# Nanobody design against a carboxymuconolactone decarboxylase-like protein

The target is a bacterial carboxymuconolactone decarboxylase-like domain-containing protein.

Target sequence: MQPGAPAGDTPPPQPPWLSVIEHRDPQFADSYLAMRERILKDGAIPAKYKLLIGMVTDAIAAHPDGVRTLADNARAAGATEPEVTEAVEVGYLYGGTAALVMGANAFGG

Starting nanobody, numbered sequentially: QVQLQESGGGLVQAGGSLRLSCAASGNKFSLSLNGWYRQAPGKEREFVAAITDDGTTNYADSVKGRFTISRDNAKNTVYLQMNSLKPEDTAVYYCASLLTDYWGQGTQVTVSS

Backbone model:
């Protein structure tokens, strides 16, 4: 069954953009996922803070869905609301008001 | 292609317990950051619990003290032990491998009065 978004739906098992890339080049997609995990897992920087770094990067790049997803994943990894807030503020300092507007997506609204 | 197998859902009386399991094979499921989420009819999906690779756990306030997330690395499986269930816990429960952004298809939990 293909996941659908409307009423009664299960979520898709992975983001649609990744499914598109995987269909075109599955070996590349596998390599991407392995590298993504290697980069984001706990290491010298805990995963929660690497996820916040990603969130700020997406705010500056104007990717609002990425801001929300990465903030939520950071919370799942243990990031606190003050930590998410400060990360959004760092995004403002280096990305300006546009990055602050995008960073608001970390909070659902 | 990975088939994510969530199991353990069902109908239970208030005050009862259920244990959900989530197992998968392949490269899309990773034990580095795993979570359980739930969605009740007409509500947005909400966070329930997560476990990191060092074993640190995090819970939504609504389930703290009643639910326990755990992991069996030998079985490549993540669990959610749900105790003291309440009707408001009724939802479809989804497991997720968050660093690979991969999600299960969900298992229904229904808690009757």
């Amino acid at each position: 069954m293909q996941p659908g978004a409307p009423a009664g739906d299960t979520p898709p098992p992975q983001p649609p953009w990744l499914s598109v890339i995987e269909h075109r080049d599955p070996q590349f997609a596998d390599s991407y996922l392995a590298m993504r995990e290697r980069i984001l897992k706990d290491g010298a920087i805990p995963a929660k803070y690497k996820l916040l770094i990603g969130m700020v990067t997406d705010a500056i790049a104007a990717h609002p869905d990425g801001v929300r997803t990465l903030a939520d994943n950071a919370r799942a990894a243990g990031a606190t609301e003050p930590e998410v807030t400060e990360a959004v503020e760092v995004g403002y300092l280096y990305g300006g008001t546009a990055a602050l507007v995008m960073g608001a997506n970390a909070f659902g609204g | 292609q990975v088939q994510l197998q969530e199991s353990g859902g069902g109908l239970v009386q208030a005050g009862g317990s259920l244990r959900l399991s989530c197992a998968a094979s392949g490269n899309k499921f990773s034990l580095s950051l795993n979570g359980w989420y739930r969605q009740a009819p007409g509500k947005e999906r909400e966070f329930v619990a997560a476990i990191t690779d060092d074993g640190t756990t995090n819970y939504a306030d609504s389930v703290k003290g009643r639910f326990t997330i755990s992991r069996d690395n030998a079985k490549n499986t993540v669990y959610l032990q749900m105790n003291s269930l309440k009707p408001e816990d009724t939802a479809v429960y989804y497991c997720a491998s968050l660093l690979t952004d991969y999600w299960g298809q969900g298992t229904q939990v229904t808690v009757s009065s």

All structures here are computed, and every binding effect is a prediction rather than a measurement.

## Round 1: S30A + A50W + Y102I

We evaluate S30A + A50W + Y102I, and the predicted effect on binding is unfavorable. In CDR1, Ala30 cannot keep serine's hydrogen bond to target Glu37. CDR2's Trp50 hydrogen-bonds to the target's Ala76 backbone, while CDR3's Ile102 leaves target Gln14 for target Leu33. The pose shifts, and no single replacement can be blamed.

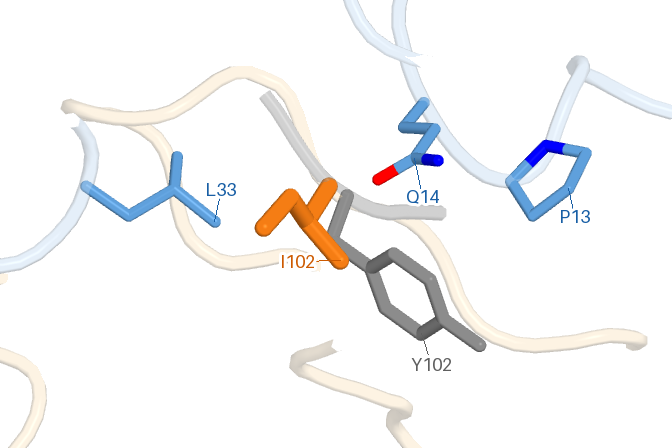
Y102I, with the old side chain gray, the new one orange, and target Pro13, Gln14 and Leu33 blue. These views use one predicted model apiece and draw its polar contacts as dashes; some don't hold up in repeat predictions, and the text doesn't count them.

## Round 2: L99P + T100I + D101Y

On this prediction, L99P + T100I + D101Y would make binding far weaker. In the parent's CDR3, Leu99 lies against target Leu40, Lys41 and Leu51 and makes a backbone hydrogen bond to Arg36, while Asp101 rests on target Pro15. The variant has no reliable pose, so its contacts cannot be read.

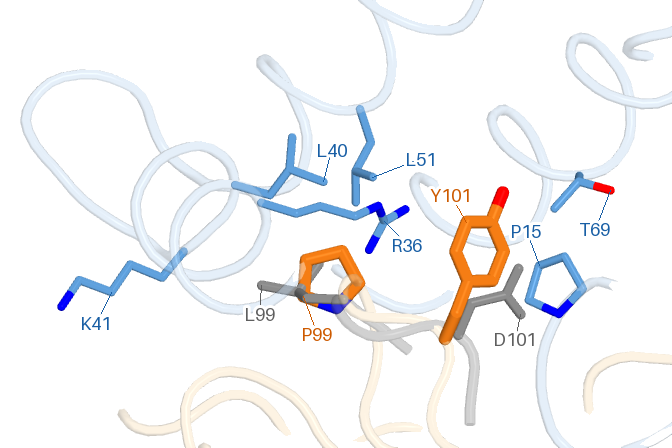
L99P and D101Y, with target Pro15, Arg36, Leu40 and Leu51.

## Round 3: N58T

If we introduce N58T, we expect tighter binding. This CDR2 position keeps its hydrogen bond to the target's Ala76 backbone and now also packs against that residue. Threonine offers both a hydroxyl and a methyl, which plausibly suits this small helical alanine. The variant becomes the parent.

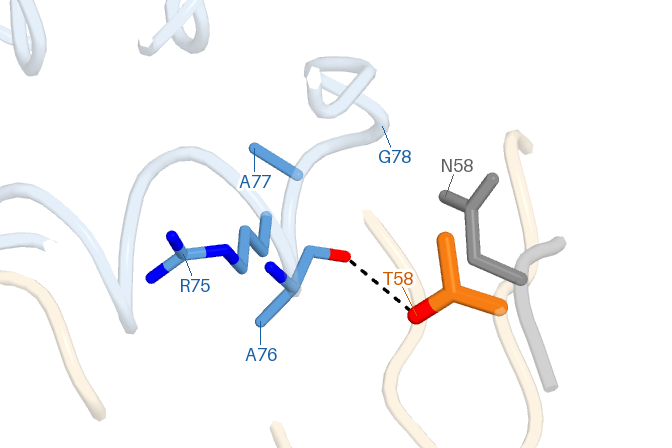
N58T, with target Arg75, Ala76, Ala77 and Gly78.

## Round 4: L99I

The computed call on L99I is neutral. Isoleucine retains the backbone bond to target Arg36 and the contact with Leu40, trading packing on Glu37, Lys41 and Leu51 for packing on Arg36. Either hydrophobic shape seems acceptable, and the parent stays.

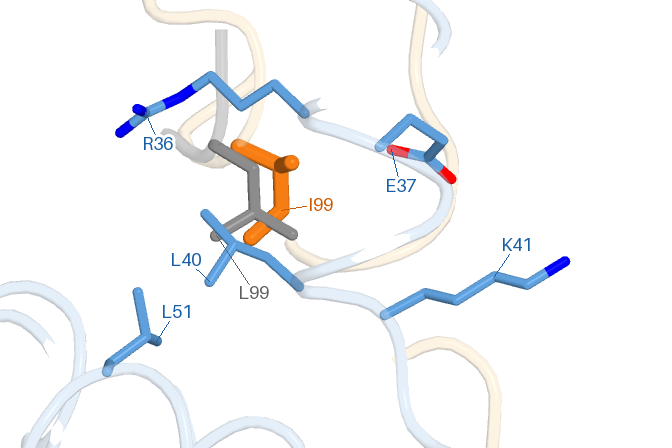
L99I, with target Arg36, Glu37, Leu40, Lys41 and Leu51.

## Round 5: D53S

On this prediction, D53S would leave binding about the same. In CDR2, a hydrogen bond to target Asp42 replaces a close approach of like charges. That looks helpful, but binder Ser32 loses its backbone bond to target Glu37, which may offset it. The parent keeps Asp53.

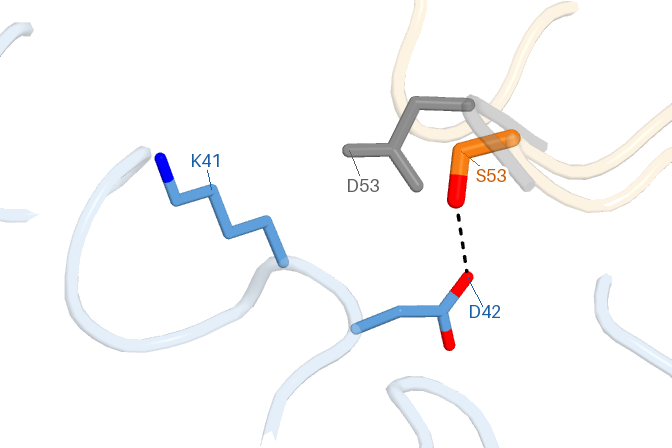
D53S, with target Lys41 and Asp42.

## Round 6: D53Q + D54N + L98D

With D53Q + D54N + L98D, we expect looser binding. Both CDR2 amides shed the repulsion with target Asp42 and bond to it through backbone contacts, and CDR3's Asp98 forms a salt bridge with target Arg36. However, binder Leu99 and Ser32 lose their backbone bonds to the target's Arg36–Glu37 helix, possibly outweighing the improved charge pairing.

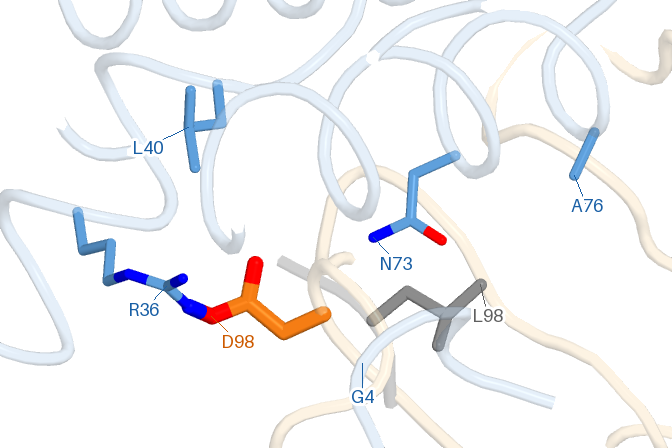
L98D, with target Arg36, Leu40, Asn73 and Ala76.

## Round 7: L33I

For L33I, the modeled effect is unfavorable. The binder's CDR1 Leu33 packs against target Ala77, whereas isoleucine only grazes Ala77 and Ala47. Branching closer to the backbone probably fits this shallow helical surface less well.

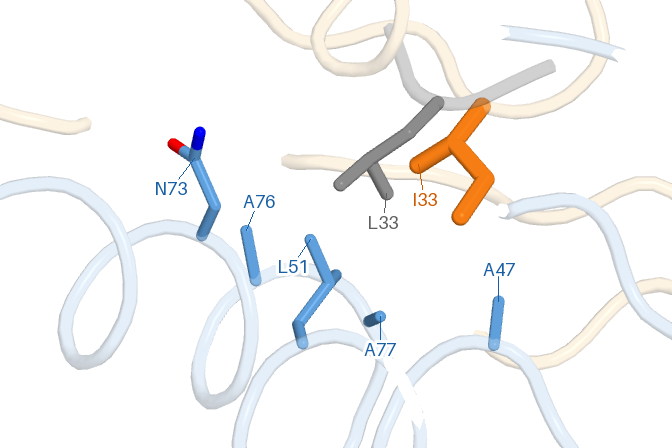
Binder L33I, with target Ala47, Asn73, Ala76 and Ala77.

## Round 8: S30Y + L99I + T100I

On this prediction, S30Y + L99I + T100I would make binding stronger. Where serine hardly reached the target, Tyr30 covers Ala34 and Glu37. Ile99 lies against target Arg36, Glu37, Leu40 and Lys41, and Ile100 keeps threonine's contact with target Leu33. Since L99I alone was neutral, the gain probably involves the added hydrophobic bulk at 30 or 100. All three replacements enter the parent.

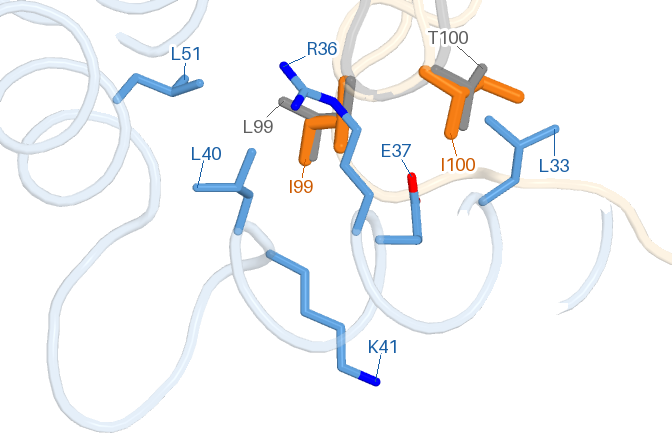
L99I and T100I, with target Leu33, Arg36, Glu37 and Leu40.

## Round 9: I99K

If we introduce I99K, the model gives much looser binding. Lysine keeps the backbone bond to target Arg36 and adds a hydrogen bond to the Leu40 backbone, but packs only against Leu40. A positive charge between target Arg36 and Lys41 is probably a poor substitute for isoleucine's broad contact.

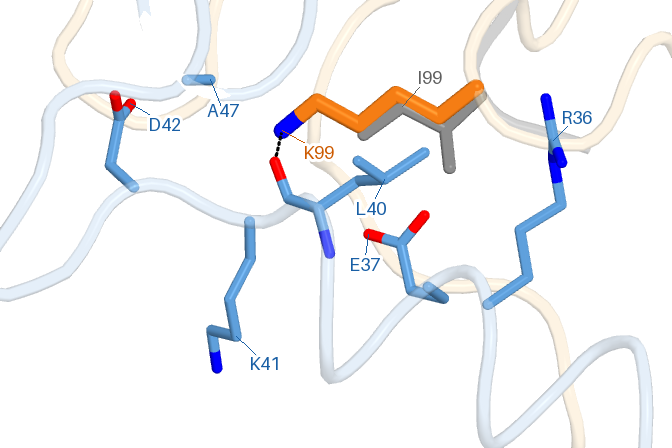
I99K, with target Arg36, Glu37, Leu40 and Lys41.

## Round 10: T52S

T52S draws a neutral call for predicted binding. Without its methyl, this CDR2 residue leaves target Ala77 and just brushes Asp42. The lost packing apparently matters little, and Thr52 stays in the parent.

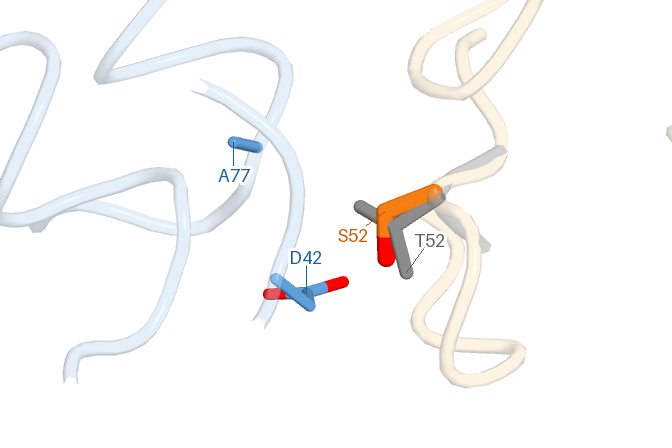
T52S, with target Asp42 and Ala77.

## Round 11: I99P

On this prediction, I99P would make binding far weaker. As in round 2, no dependable pose emerges, and here proline is the only replacement. Its ring restricts the backbone and removes the amide hydrogen, which may prevent CDR3 from settling against target Arg36 and Leu40.

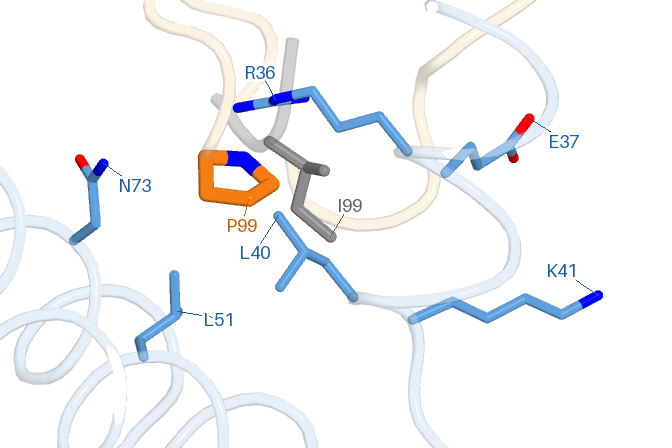
I99P, with target Arg36, Leu40, Lys41 and Leu51.

## Round 12: A50V + L98F + Y102R

Introducing A50V + L98F + Y102R, we expect much looser binding. Val50 still touches target Ala76, and Phe98 moves onto it, giving up leucine's backbone bond to Asn73. Arg102 keeps target Gln14 and exchanges packing on target Leu33 for a salt bridge with Glu22. Framework Phe47 loses Ala76, suggesting crowding there, though the individual effects are unresolved.

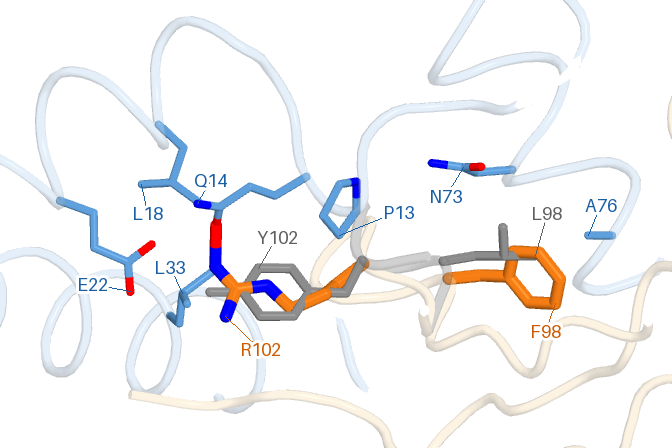
Y102R and L98F, with target Gln14, Glu22, Asn73 and Ala76.

## Round 13: S32G + T52V + T58S

For S32G + T52V + T58S, the computed verdict is neutral. CDR1's Gly32 loses serine's side-chain contacts with target Glu37 and Lys41 but keeps the backbone bond to Glu37, and binder Leu31 adds another. Val52 still meets target Ala77, and Ser58 bonds to Ala76 without packing on it. The added backbone bond may compensate for the losses. The parent is unchanged.

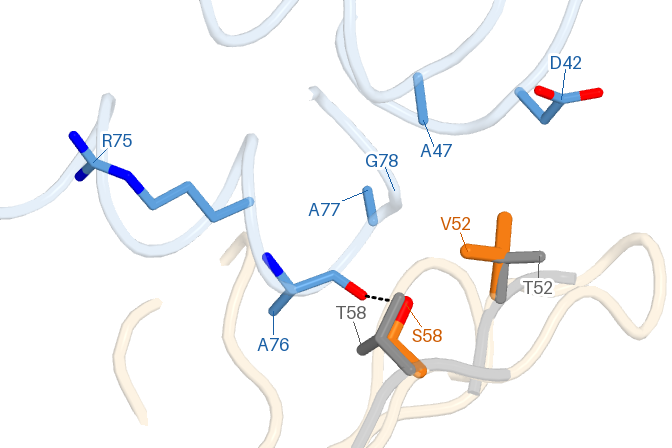
T58S and T52V, with target Asp42, Ala76 and Ala77.

## Round 14: I99E

On this prediction, I99E would weaken binding sharply. Glutamate retains the backbone bond to target Arg36 and contact with Leu40, but puts a negative charge beside Glu37. Binder Tyr30 and Ser32 both lose contacts with Glu37. With lysine also unfavorable, the site appears to need hydrophobic packing as well as the backbone bond.

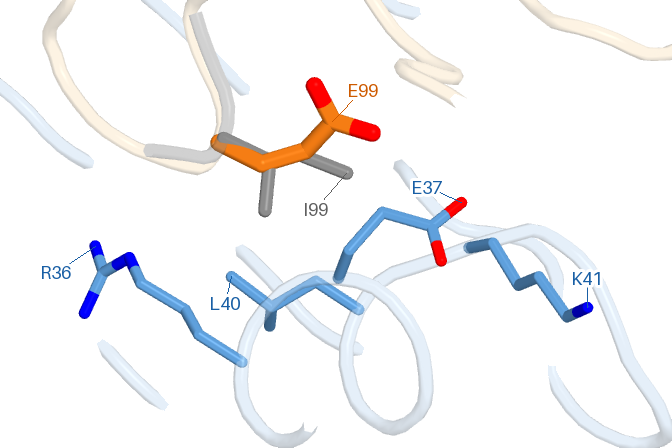
I99E, with target Arg36, Glu37, Leu40 and Lys41.

## Round 15: L31I + S32A + D53S

If we introduce L31I + S32A + D53S, we expect tighter binding. CDR1's Ile31 gains a backbone bond to target Glu37, while Ala32 keeps its own and still touches Lys41. Where aspartate scarcely met target Asp42, Ser53 hydrogen-bonds to both its side chain and backbone, and binder Thr52 joins in. D53S was neutral in an earlier parent, so the benefit may depend on context or on the CDR1 replacements. All three are carried forward.

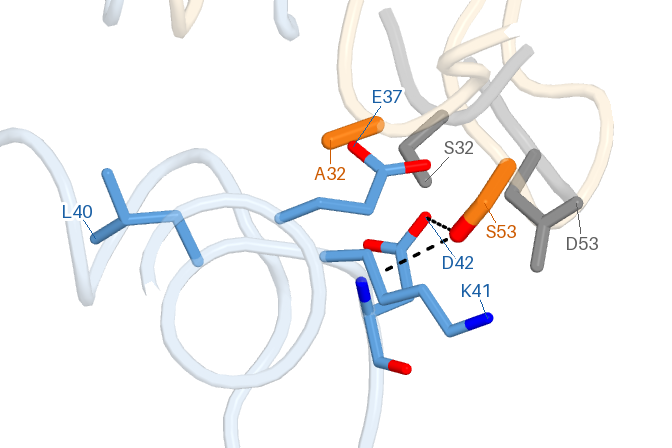
S32A and D53S, with target Glu37, Lys41 and Asp42.

## Round 16: K28T + D54G + I100S

We evaluate K28T + D54G + I100S, and the predicted call is unfavorable. CDR1's Thr28 loses lysine's salt bridge to target Asp30, and Ser100 gives up most of isoleucine's contact with target Leu33 and Arg36. Gly54 removes repulsion with target Asp42, but also packing. Framework Trp103 loses its backbone bond to target Pro13. Any of these losses may contribute.

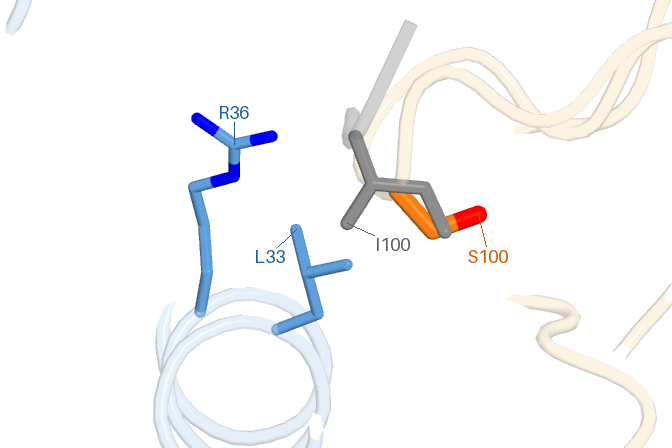
I100S, with target Leu33 and Arg36.

## The best design and what the target favors

The round 15 design is the best overall, with a confidently modeled interface and far better predicted binding than the start. It carries S30Y + L31I + S32A + D53S + N58T + L99I + T100I.

Final sequence: QVQLQESGGGLVQAGGSLRLSCAASGNKFYIALNGWYRQAPGKEREFVAAITSDGTTTYADSVKGRFTISRDNAKNTVYLQMNSLKPEDTAVYYCASLIIDYWGQGTQVTVSS

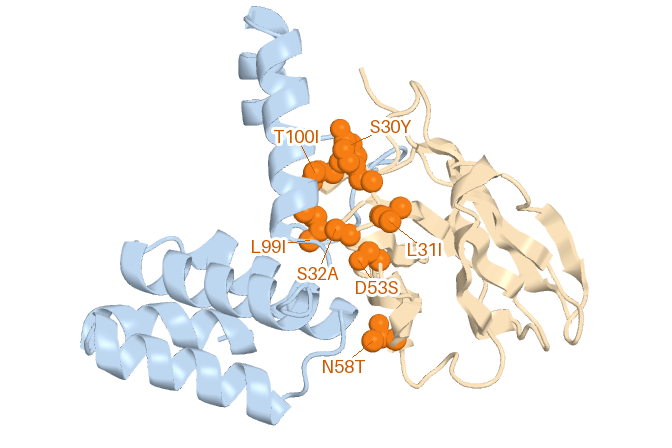
The final complex, with the target pale blue, the binder pale orange and the replaced side chains as orange spheres.

Along the target helix from Leu33 to Leu40, the predictions favor hydrophobic cover supported by backbone hydrogen bonds. Binder position 99 is the clearest case, accepting isoleucine or leucine. Tyr30 and Ile100 extend that cover, while Ile31 and a small residue at 32 hold target Glu37 through backbone bonds.

At target Ala76 and Ala77, the models favor the binder's Leu33 and Thr58, with Phe47 and Ala50 alongside. Target Asp42 is met by the hydroxyls of binder Thr52 and Ser53. Binder Tyr102, Trp103 and their neighbors hold the target's proline-rich N-terminal loop, and Lys28 pairs with target Asp30.

The predictions argue against proline, lysine or glutamate at binder position 99 and isoleucine at 33. Both combinations that enlarged positions 50 or 98 while replacing Tyr102 also fared worse, and a new salt bridge did not rescue designs that lost existing packing and backbone bonds.